The binder, an antibody Fv, covers a mostly greasy patch on the target, a DRBM domain-containing protein from Omphalotaceae. Leucines, valines and an isoleucine form its middle, drawn from helices, strands and the chain's C-terminal end, and charged side chains of both signs surround them. Every structure and binding outcome on this page was computed; none was measured. Residues are numbered sequentially along each chain, so the numbers don't follow an antibody scheme.

Target: MNPILPSPLISTISLSMDEFVHALNNLAQSRHLTVYYSDTHTGTQHAGVWLSIVYINGVEHGRGTGTSRKDAHAAAAKEALRVLELV

Starting design, VH then VL: VH: EVKLVESGGGLVQPGGSLKLSCATSGFSFSNYGMYWVRQNSEKRLEWVAFIRAEGSEEFYADIVKGRFTISRDNAKNTLYLQMSRLKSEDTAMYYCTRGRIKPGQISLRGGRFDDWGQGTLVTVSA VL: DIQMTQTTSSLSASLGDRVTISCRASQDVIQLLNWYQQKPDGTVKLLIFYADELNSGVPSRFSGSGSGTDYSLTISNLEQEDIATYFCQQIRSRAKTFGGGTKLEIL

In the starting model, VH reached the target's C-terminal stretch (E85, L86, V87) and helix residue R82. VL covered R31, L33, the strand residues I56, V59 and H61, and E79. Two salt bridges stood out: VH E57 with target R82, and VL R94 with target E79.

Step 1: regarding the target, the VH A53Y + VL K96R variant was predicted to be a better binder than the working design, and both mutations were kept. VH position 53 (CDR-H2) had no steady contact before or after. In CDR-L3, R96 kept the side-chain H-bond to the backbone of target V83 but lost K96's packing against E85. The positive charge was preserved. Contacts elsewhere were both gained and lost, so they don't clearly explain the gain.

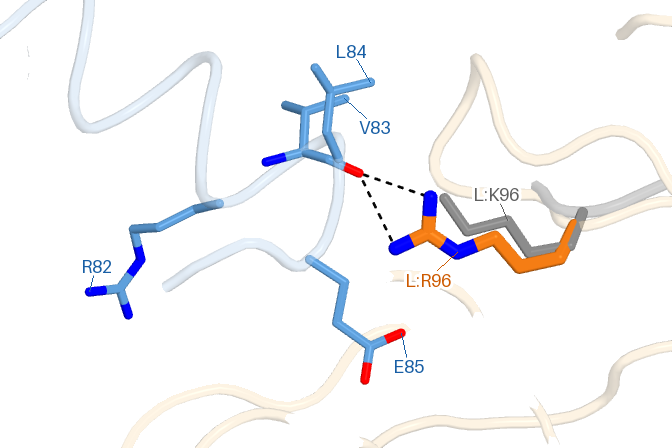
VL K96R beside target R82, V83, L84 and E85, with the old side chain in gray, the new one in orange and the target's residues in blue. Dashes in these pictures mark polar contacts in a single prediction; the discussion ignores those that don't recur across predictions.

Step 2: scoring VH G110T + VL R92Y suggested far poorer predicted binding to the target, and the working design stood. G110 (CDR-H3) had lain lightly against target L84, E85 and L86; T110 held no steady contact. In CDR-L3, Y92 still touched V59 and H61. The modelled pose shifted, and VH I101 lost V87. The added side chain at 110 may have lacked room, though R92Y could also have contributed.

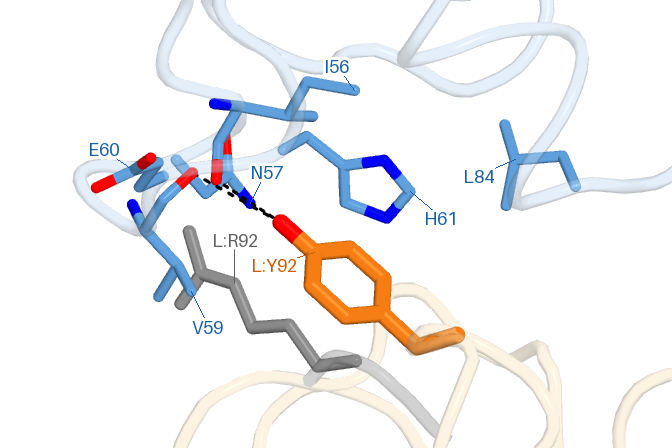
VL R92Y near target I56, N57, V59, E60, H61 and L84.

Step 3: under VH G110D + VL I91A, the interface with the target was predicted to become far weaker, so neither mutation was carried forward. VH G110 and VL I91 (CDR-L3) had both made only light contact, the latter with target L84. The variant could not be placed reliably, so its new contacts are unknown. D110 would have set a negative charge near target E85, a plausible but unproven cause.

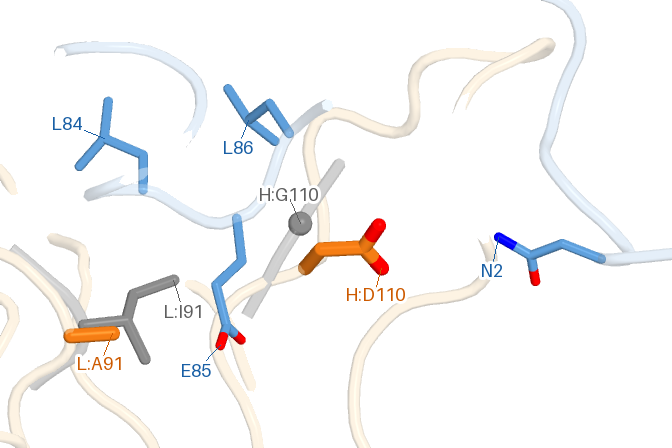
VH G110D and VL I91A with target N2, L84, E85 and L86.

Step 4: regarding the target, the VH Q105F + VL R96M variant was predicted to be a far worse binder than the working design, which stayed unchanged. Q105 (CDR-H3) had only grazed target L86, while VL R96 had held the backbone of V83 through its side chain. Methionine cannot make that H-bond, which probably hurt. With no trustworthy pose, the share due to Q105F stays open.

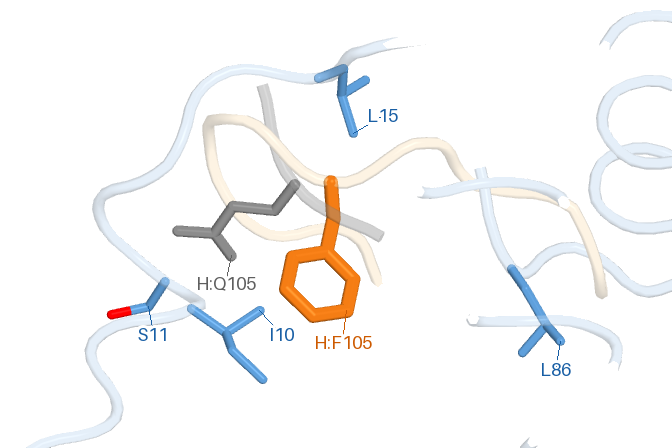
VH Q105F, laid onto the earlier design's pose, near target I10, S11, L15 and L86.

Step 5: scoring VH G110N + VL E53T suggested far poorer predicted binding to the target, and both mutations were dropped. VL E53 (CDR-L2) had formed a salt bridge with target R31; uncharged T53 could not. N110 also had no steady contact, and the pose shifted, costing VH I101 its packing on V87. The lost charge pair is a likely factor, but the two mutations weren't separated.

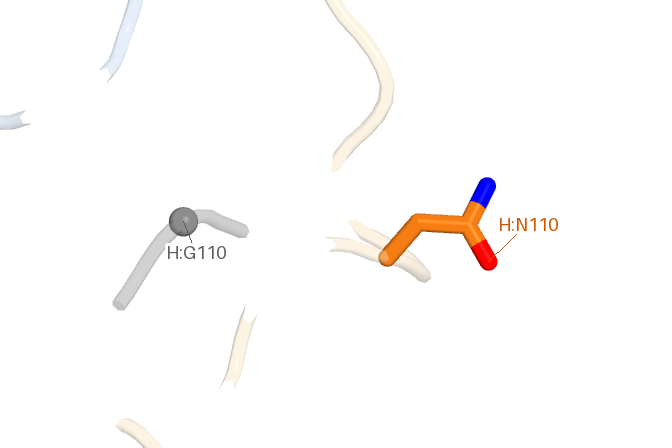
VH G110N, with the old binder laid onto the new pose and no target residue close enough to be drawn.

Step 6: under VL L32F + VL D52P, the interface with the target was predicted to become stronger, and both mutations entered the working design. L32 (CDR-L1) had touched target L84 only lightly; F32 packed against L27, L84 and L86. P52 (CDR-L2) gave up D52's salt bridge with R31. The larger aromatic surface on a greasy patch probably outweighed that loss, although the pair was tested only together.

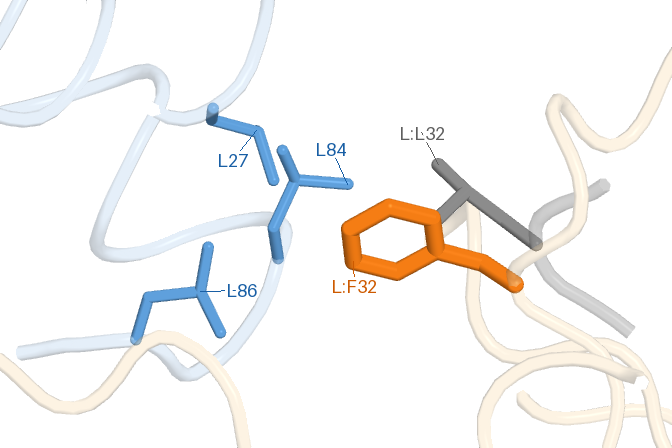
VL L32F against target L27, L84 and L86.

Step 7: regarding the target, the VH E58K + VL Q31I + VL P52D variant was predicted to be a better binder than the working design, and all three mutations were kept. In CDR-L1, Q31 had brushed target R31, whereas I31 packed on both R31 and L33. An apolar side chain suits L33, which may have helped. VH K58 (CDR-H2) had no steady contact, and neither did the restored VL D52.

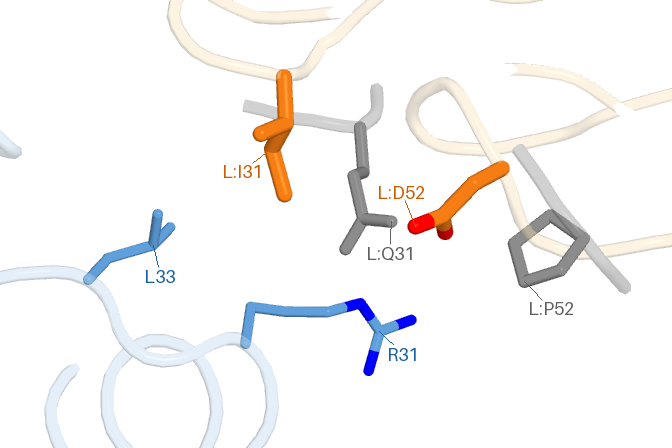
VL Q31I and VL P52D with target R31 and L33.

Step 8: scoring VH Y35N + VL D28L + VL I30W suggested far poorer predicted binding to the target, and the working design was retained. VH Y35 (CDR-H1) had H-bonded to and packed on target E85. In CDR-L1, D28 had rested on V59, and I30 on L33, I56, N57 and V59. All three replacements lost steady contact as the pose shifted. The bulk of W30 may not have fitted, but no single mutation can be blamed.

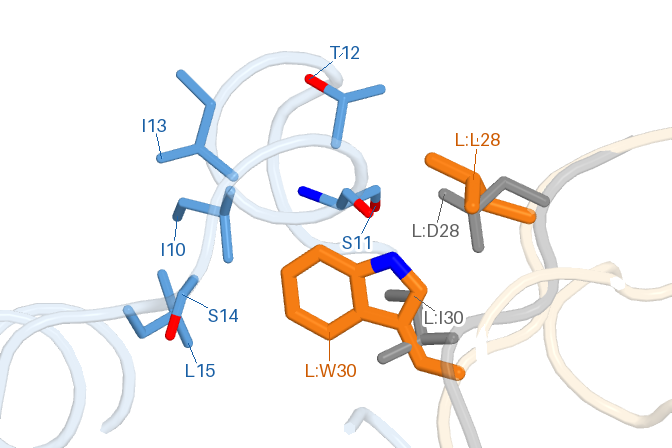
VL I30W and VL D28L, with the old binder laid onto the new pose, near target I10, S11, T12, I13, S14 and L15.

Step 9: under VH S107W + VL I91L, the interface with the target was predicted to become weaker, and neither mutation was adopted. S107 (CDR-H3) had paired backbone to backbone with target L86 and packed on it; W107 did neither. VL L91 kept the same light contact with V83 and L84. The much larger tryptophan probably disturbed the loop, since VH I101 also lost E85 and V87.

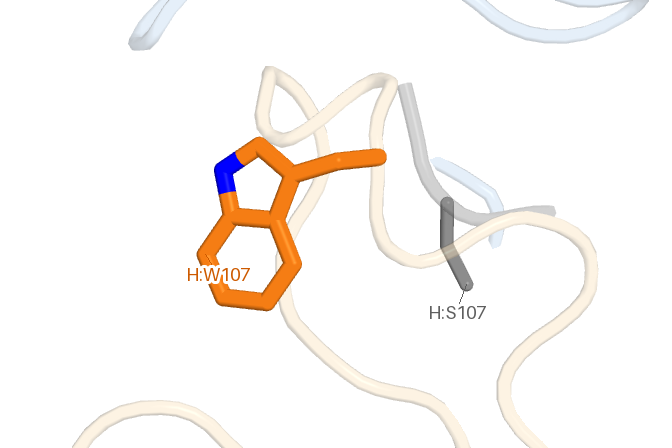
VH S107W, with the old binder laid onto the new pose and no target residue close enough to be drawn.

Step 10: regarding the target, the VL D28F + VL R92Y variant was predicted to be a far worse binder than the working design, which remained in place. D28 had packed on target V59, and R92 on V59 and H61. No reliable pose came back, so the contacts don't explain the result. R92Y did remove a positive charge, as it had in step 2, again alongside another mutation.

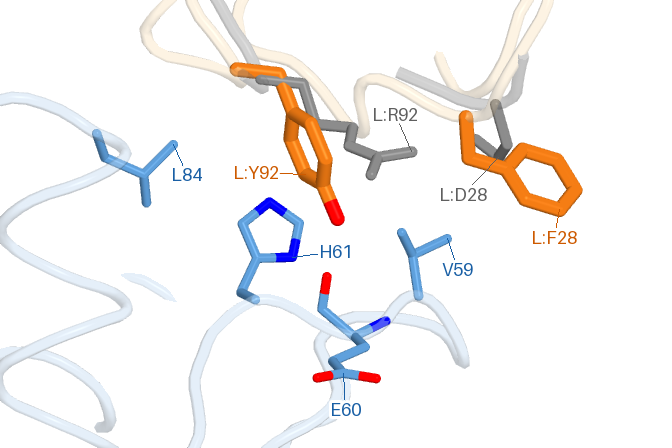
VL R92Y and VL D28F, laid onto the earlier design's pose, near target V59, E60, H61 and L84.

Step 11: scoring VL D28I + VL Y50E suggested poorer predicted binding to the target, and both mutations were left out. I28 still packed on target V59. In CDR-L2, Y50 had covered L27 and R31; E50 gained a salt bridge and a backbone H-bond to R31 but lost L27. VL E53 lost its own salt bridge with R31, so the new charge perhaps replaced an existing one instead of adding to it.

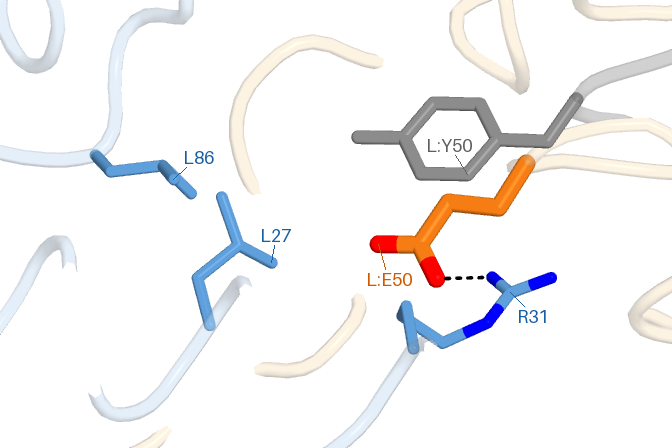
VL Y50E near target L27, R31 and L86.

Step 12: under VH E57Q + VL F32Y, the interface with the target was predicted to become far weaker, and the working design did not change. E57 (CDR-H2) had held a salt bridge with target R82, which neutral Q57 cannot form. F32 had packed on L27, I56, H61 and L84, and Y32 would bring a polar hydroxyl to that greasy spot. Either could matter; the variant had no dependable pose to settle it.

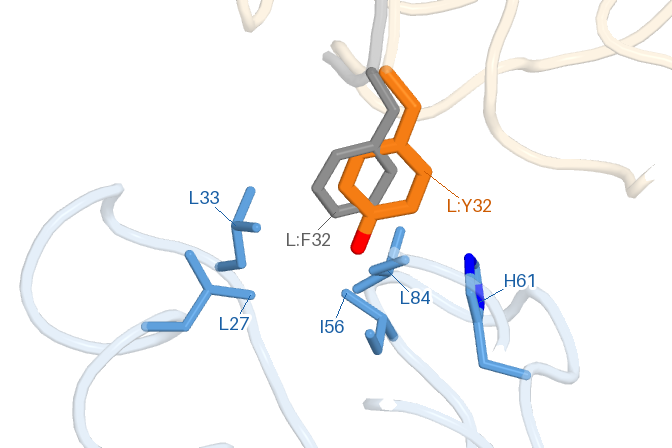
VL F32Y, laid onto the earlier design's pose, with target L27, L33, I56, H61 and L84.

Step 13: regarding the target, the VH R52P + VH G110R + VL R94G variant was predicted to be a far worse binder than the working design, and none of it was kept. VH R52 (CDR-H2) had packed on target R82, despite the like charge, and H-bonded to the backbone of V87. VL R94 (CDR-L3) had bridged to E79. P52 and G94 cannot replace those side-chain bonds, a probable cause, though the model gave no reliable pose.

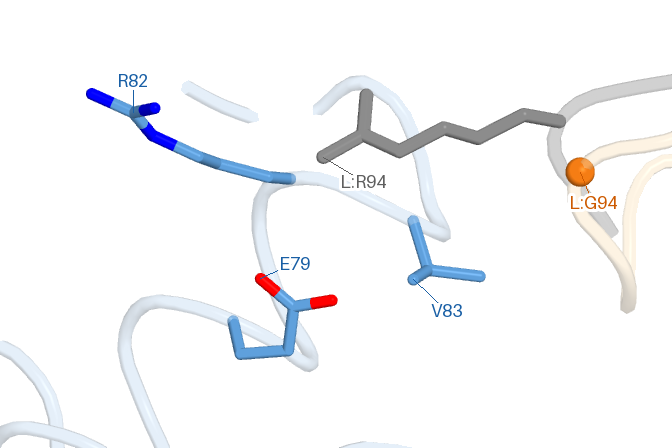
VL R94G with target E79, R82 and V83.

Step 14: scoring VH I101F + VL Y50I suggested poorer predicted binding to the target, and both mutations were rejected. I101 (CDR-H3) had packed on target E85 and V87; F101 made no steady contact. I50 kept only a backbone H-bond to R31, losing Y50's packing on L27 and R31. The loss of packing at both positions fits the result, but their shares are unknown.

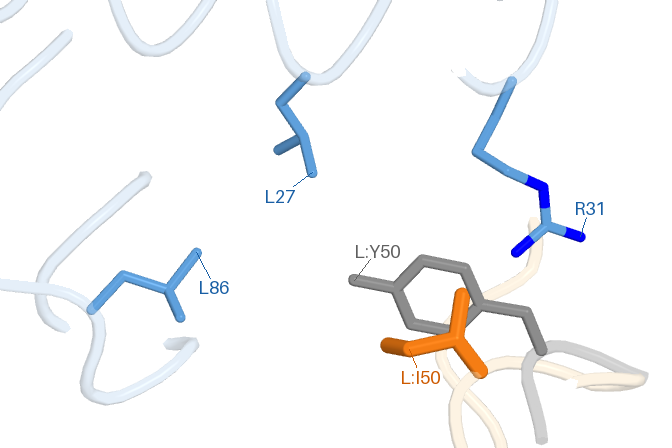
VL Y50I near target L27, R31 and L86.

Step 15: under VH G104Y + VL F32L, the interface with the target was predicted to become far weaker, so the working design was left alone. L32 packed on target L84 only, having lost F32's reach to L27, I56 and H61. In CDR-H3, G104 had grazed L15, and Y104 lightly met S11 and I13. VH I101 also lost V87. The smaller side chain at VL 32 may explain part of this.

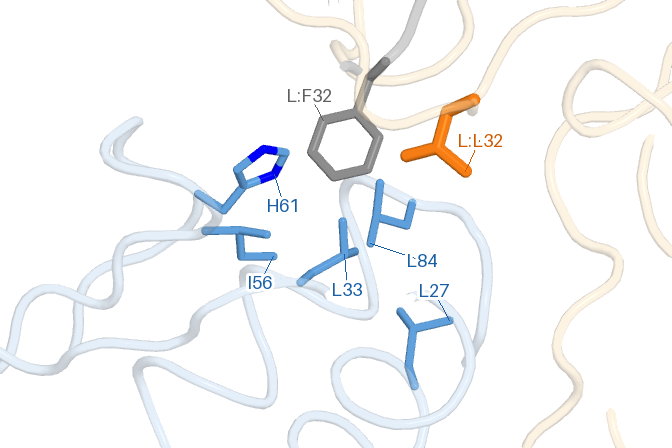
VL F32L with target L27, L33, I56, H61 and L84.

Step 16: regarding the target, the VH I106Y + VH G110S + VL F32R variant was predicted to be a far worse binder than the working design, which was unaltered. I106 (CDR-H3) had packed on target A23 and V87, and VL F32 on its largely greasy pocket. R32 would put a charge there, an unfavorable exchange in general. The pose was unreliable, and three mutations came together.

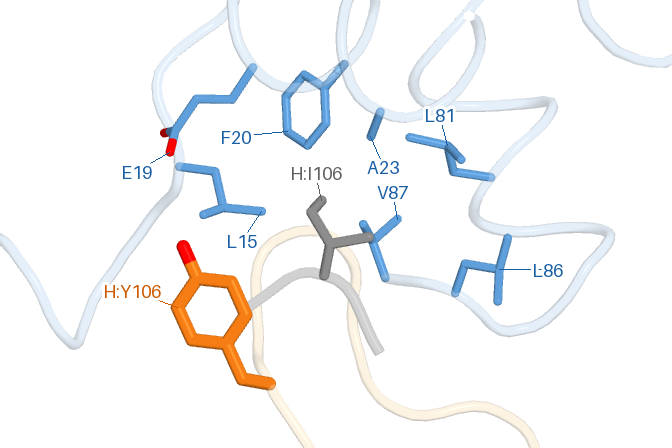
VH I106Y, laid onto the earlier design's pose, near target L15, E19, F20, A23, L81, L86 and V87.

Step 17: scoring VH Y35K + VL I30V suggested better predicted binding to the target, and both mutations were carried forward. K35 exchanged Y35's H-bond and packing for a salt bridge with target E85, a natural match of opposite charges. V30 still packed on L33, N57 and V59, losing only I56. VL R96 also gained a salt bridge with E85. The charge pairing probably helped, though V30 wasn't tested apart from it.

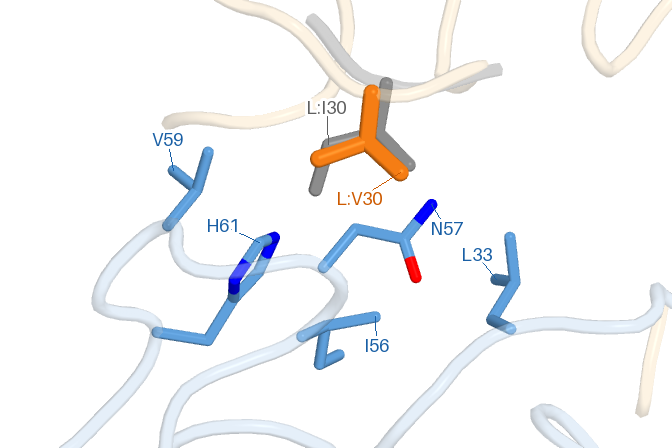
VL I30V with target L33, I56, N57, V59 and H61.

Step 18: under VH R52S + VL E53K, the interface with the target was predicted to become far weaker, and neither mutation was kept. S52 lost all of R52's steady contacts, including the side-chain H-bond to the backbone of target V87. K53 replaced a salt bridge with R31 by a like charge close to it. Repulsion there is a likely contributor, alongside the loss at VH 52.

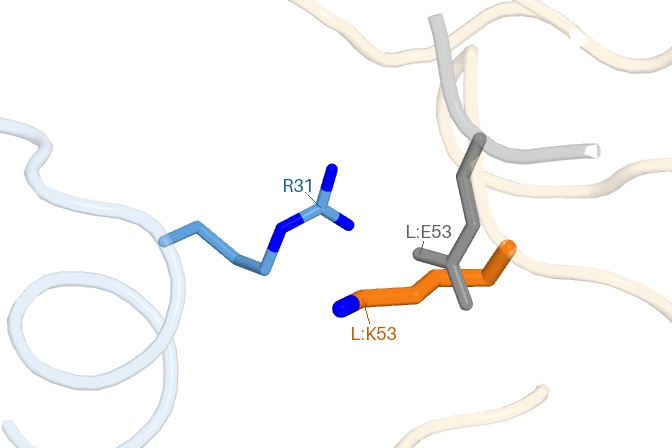
VL E53K beside target R31.

The best design overall was therefore the one from step 17, predicted to bind far better than the start. It carried VH Y35K, A53Y and E58K, and VL I30V, Q31I, L32F and K96R.

Final design, VH then VL: VH: EVKLVESGGGLVQPGGSLKLSCATSGFSFSNYGMKWVRQNSEKRLEWVAFIRYEGSEKFYADIVKGRFTISRDNAKNTLYLQMSRLKSEDTAMYYCTRGRIKPGQISLRGGRFDDWGQGTLVTVSA VL: DIQMTQTTSSLSASLGDRVTISCRASQDVVIFLNWYQQKPDGTVKLLIFYADELNSGVPSRFSGSGSGTDYSLTISNLEQEDIATYFCQQIRSRARTFGGGTKLEIL

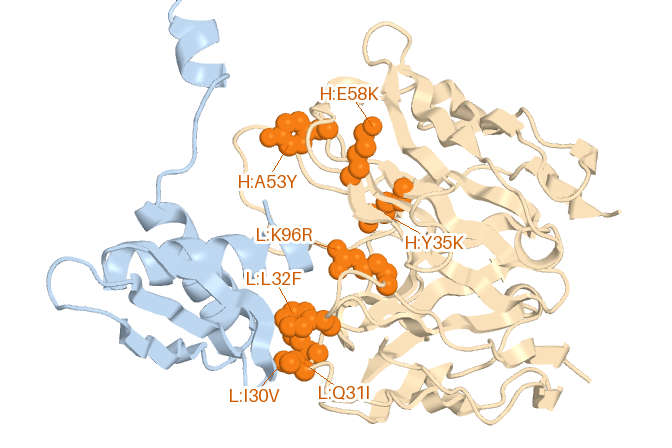
The whole final complex, with the target in pale blue, the binder in pale orange and the side chains that differ from the start as orange spheres.

For this target, the predictions favored a greasy center with matched charges around it. VL 32 did best as phenylalanine against L27, H61 and L84; leucine, tyrosine and arginine all appeared in far weaker variants. VL 30 suited a modest apolar side chain, isoleucine or valine, and VL 31 an isoleucine. VL Y50 was better left as a tyrosine, as both replacements came with losses. On VH, I101 and I106 supplied the packing on V87.

Around that center, the predictions favored acids facing R31 (VL E53) and R82 (VH E57), and bases facing E79 (VL R94) and E85 (VH K35, VL R96). VH R52 and VL R92 also seemed worth keeping. VL D52 is less certain, since variants improved both when it was removed and when it was restored.

The clearest thing to avoid was any side chain at VH G110: all five tried there came with far weaker predicted binding. Swapping a charge that faces its opposite, or adding bulk at VH S107, also looked unwise. Most of these lessons rest on mutations tested together, so they are leanings, not proofs.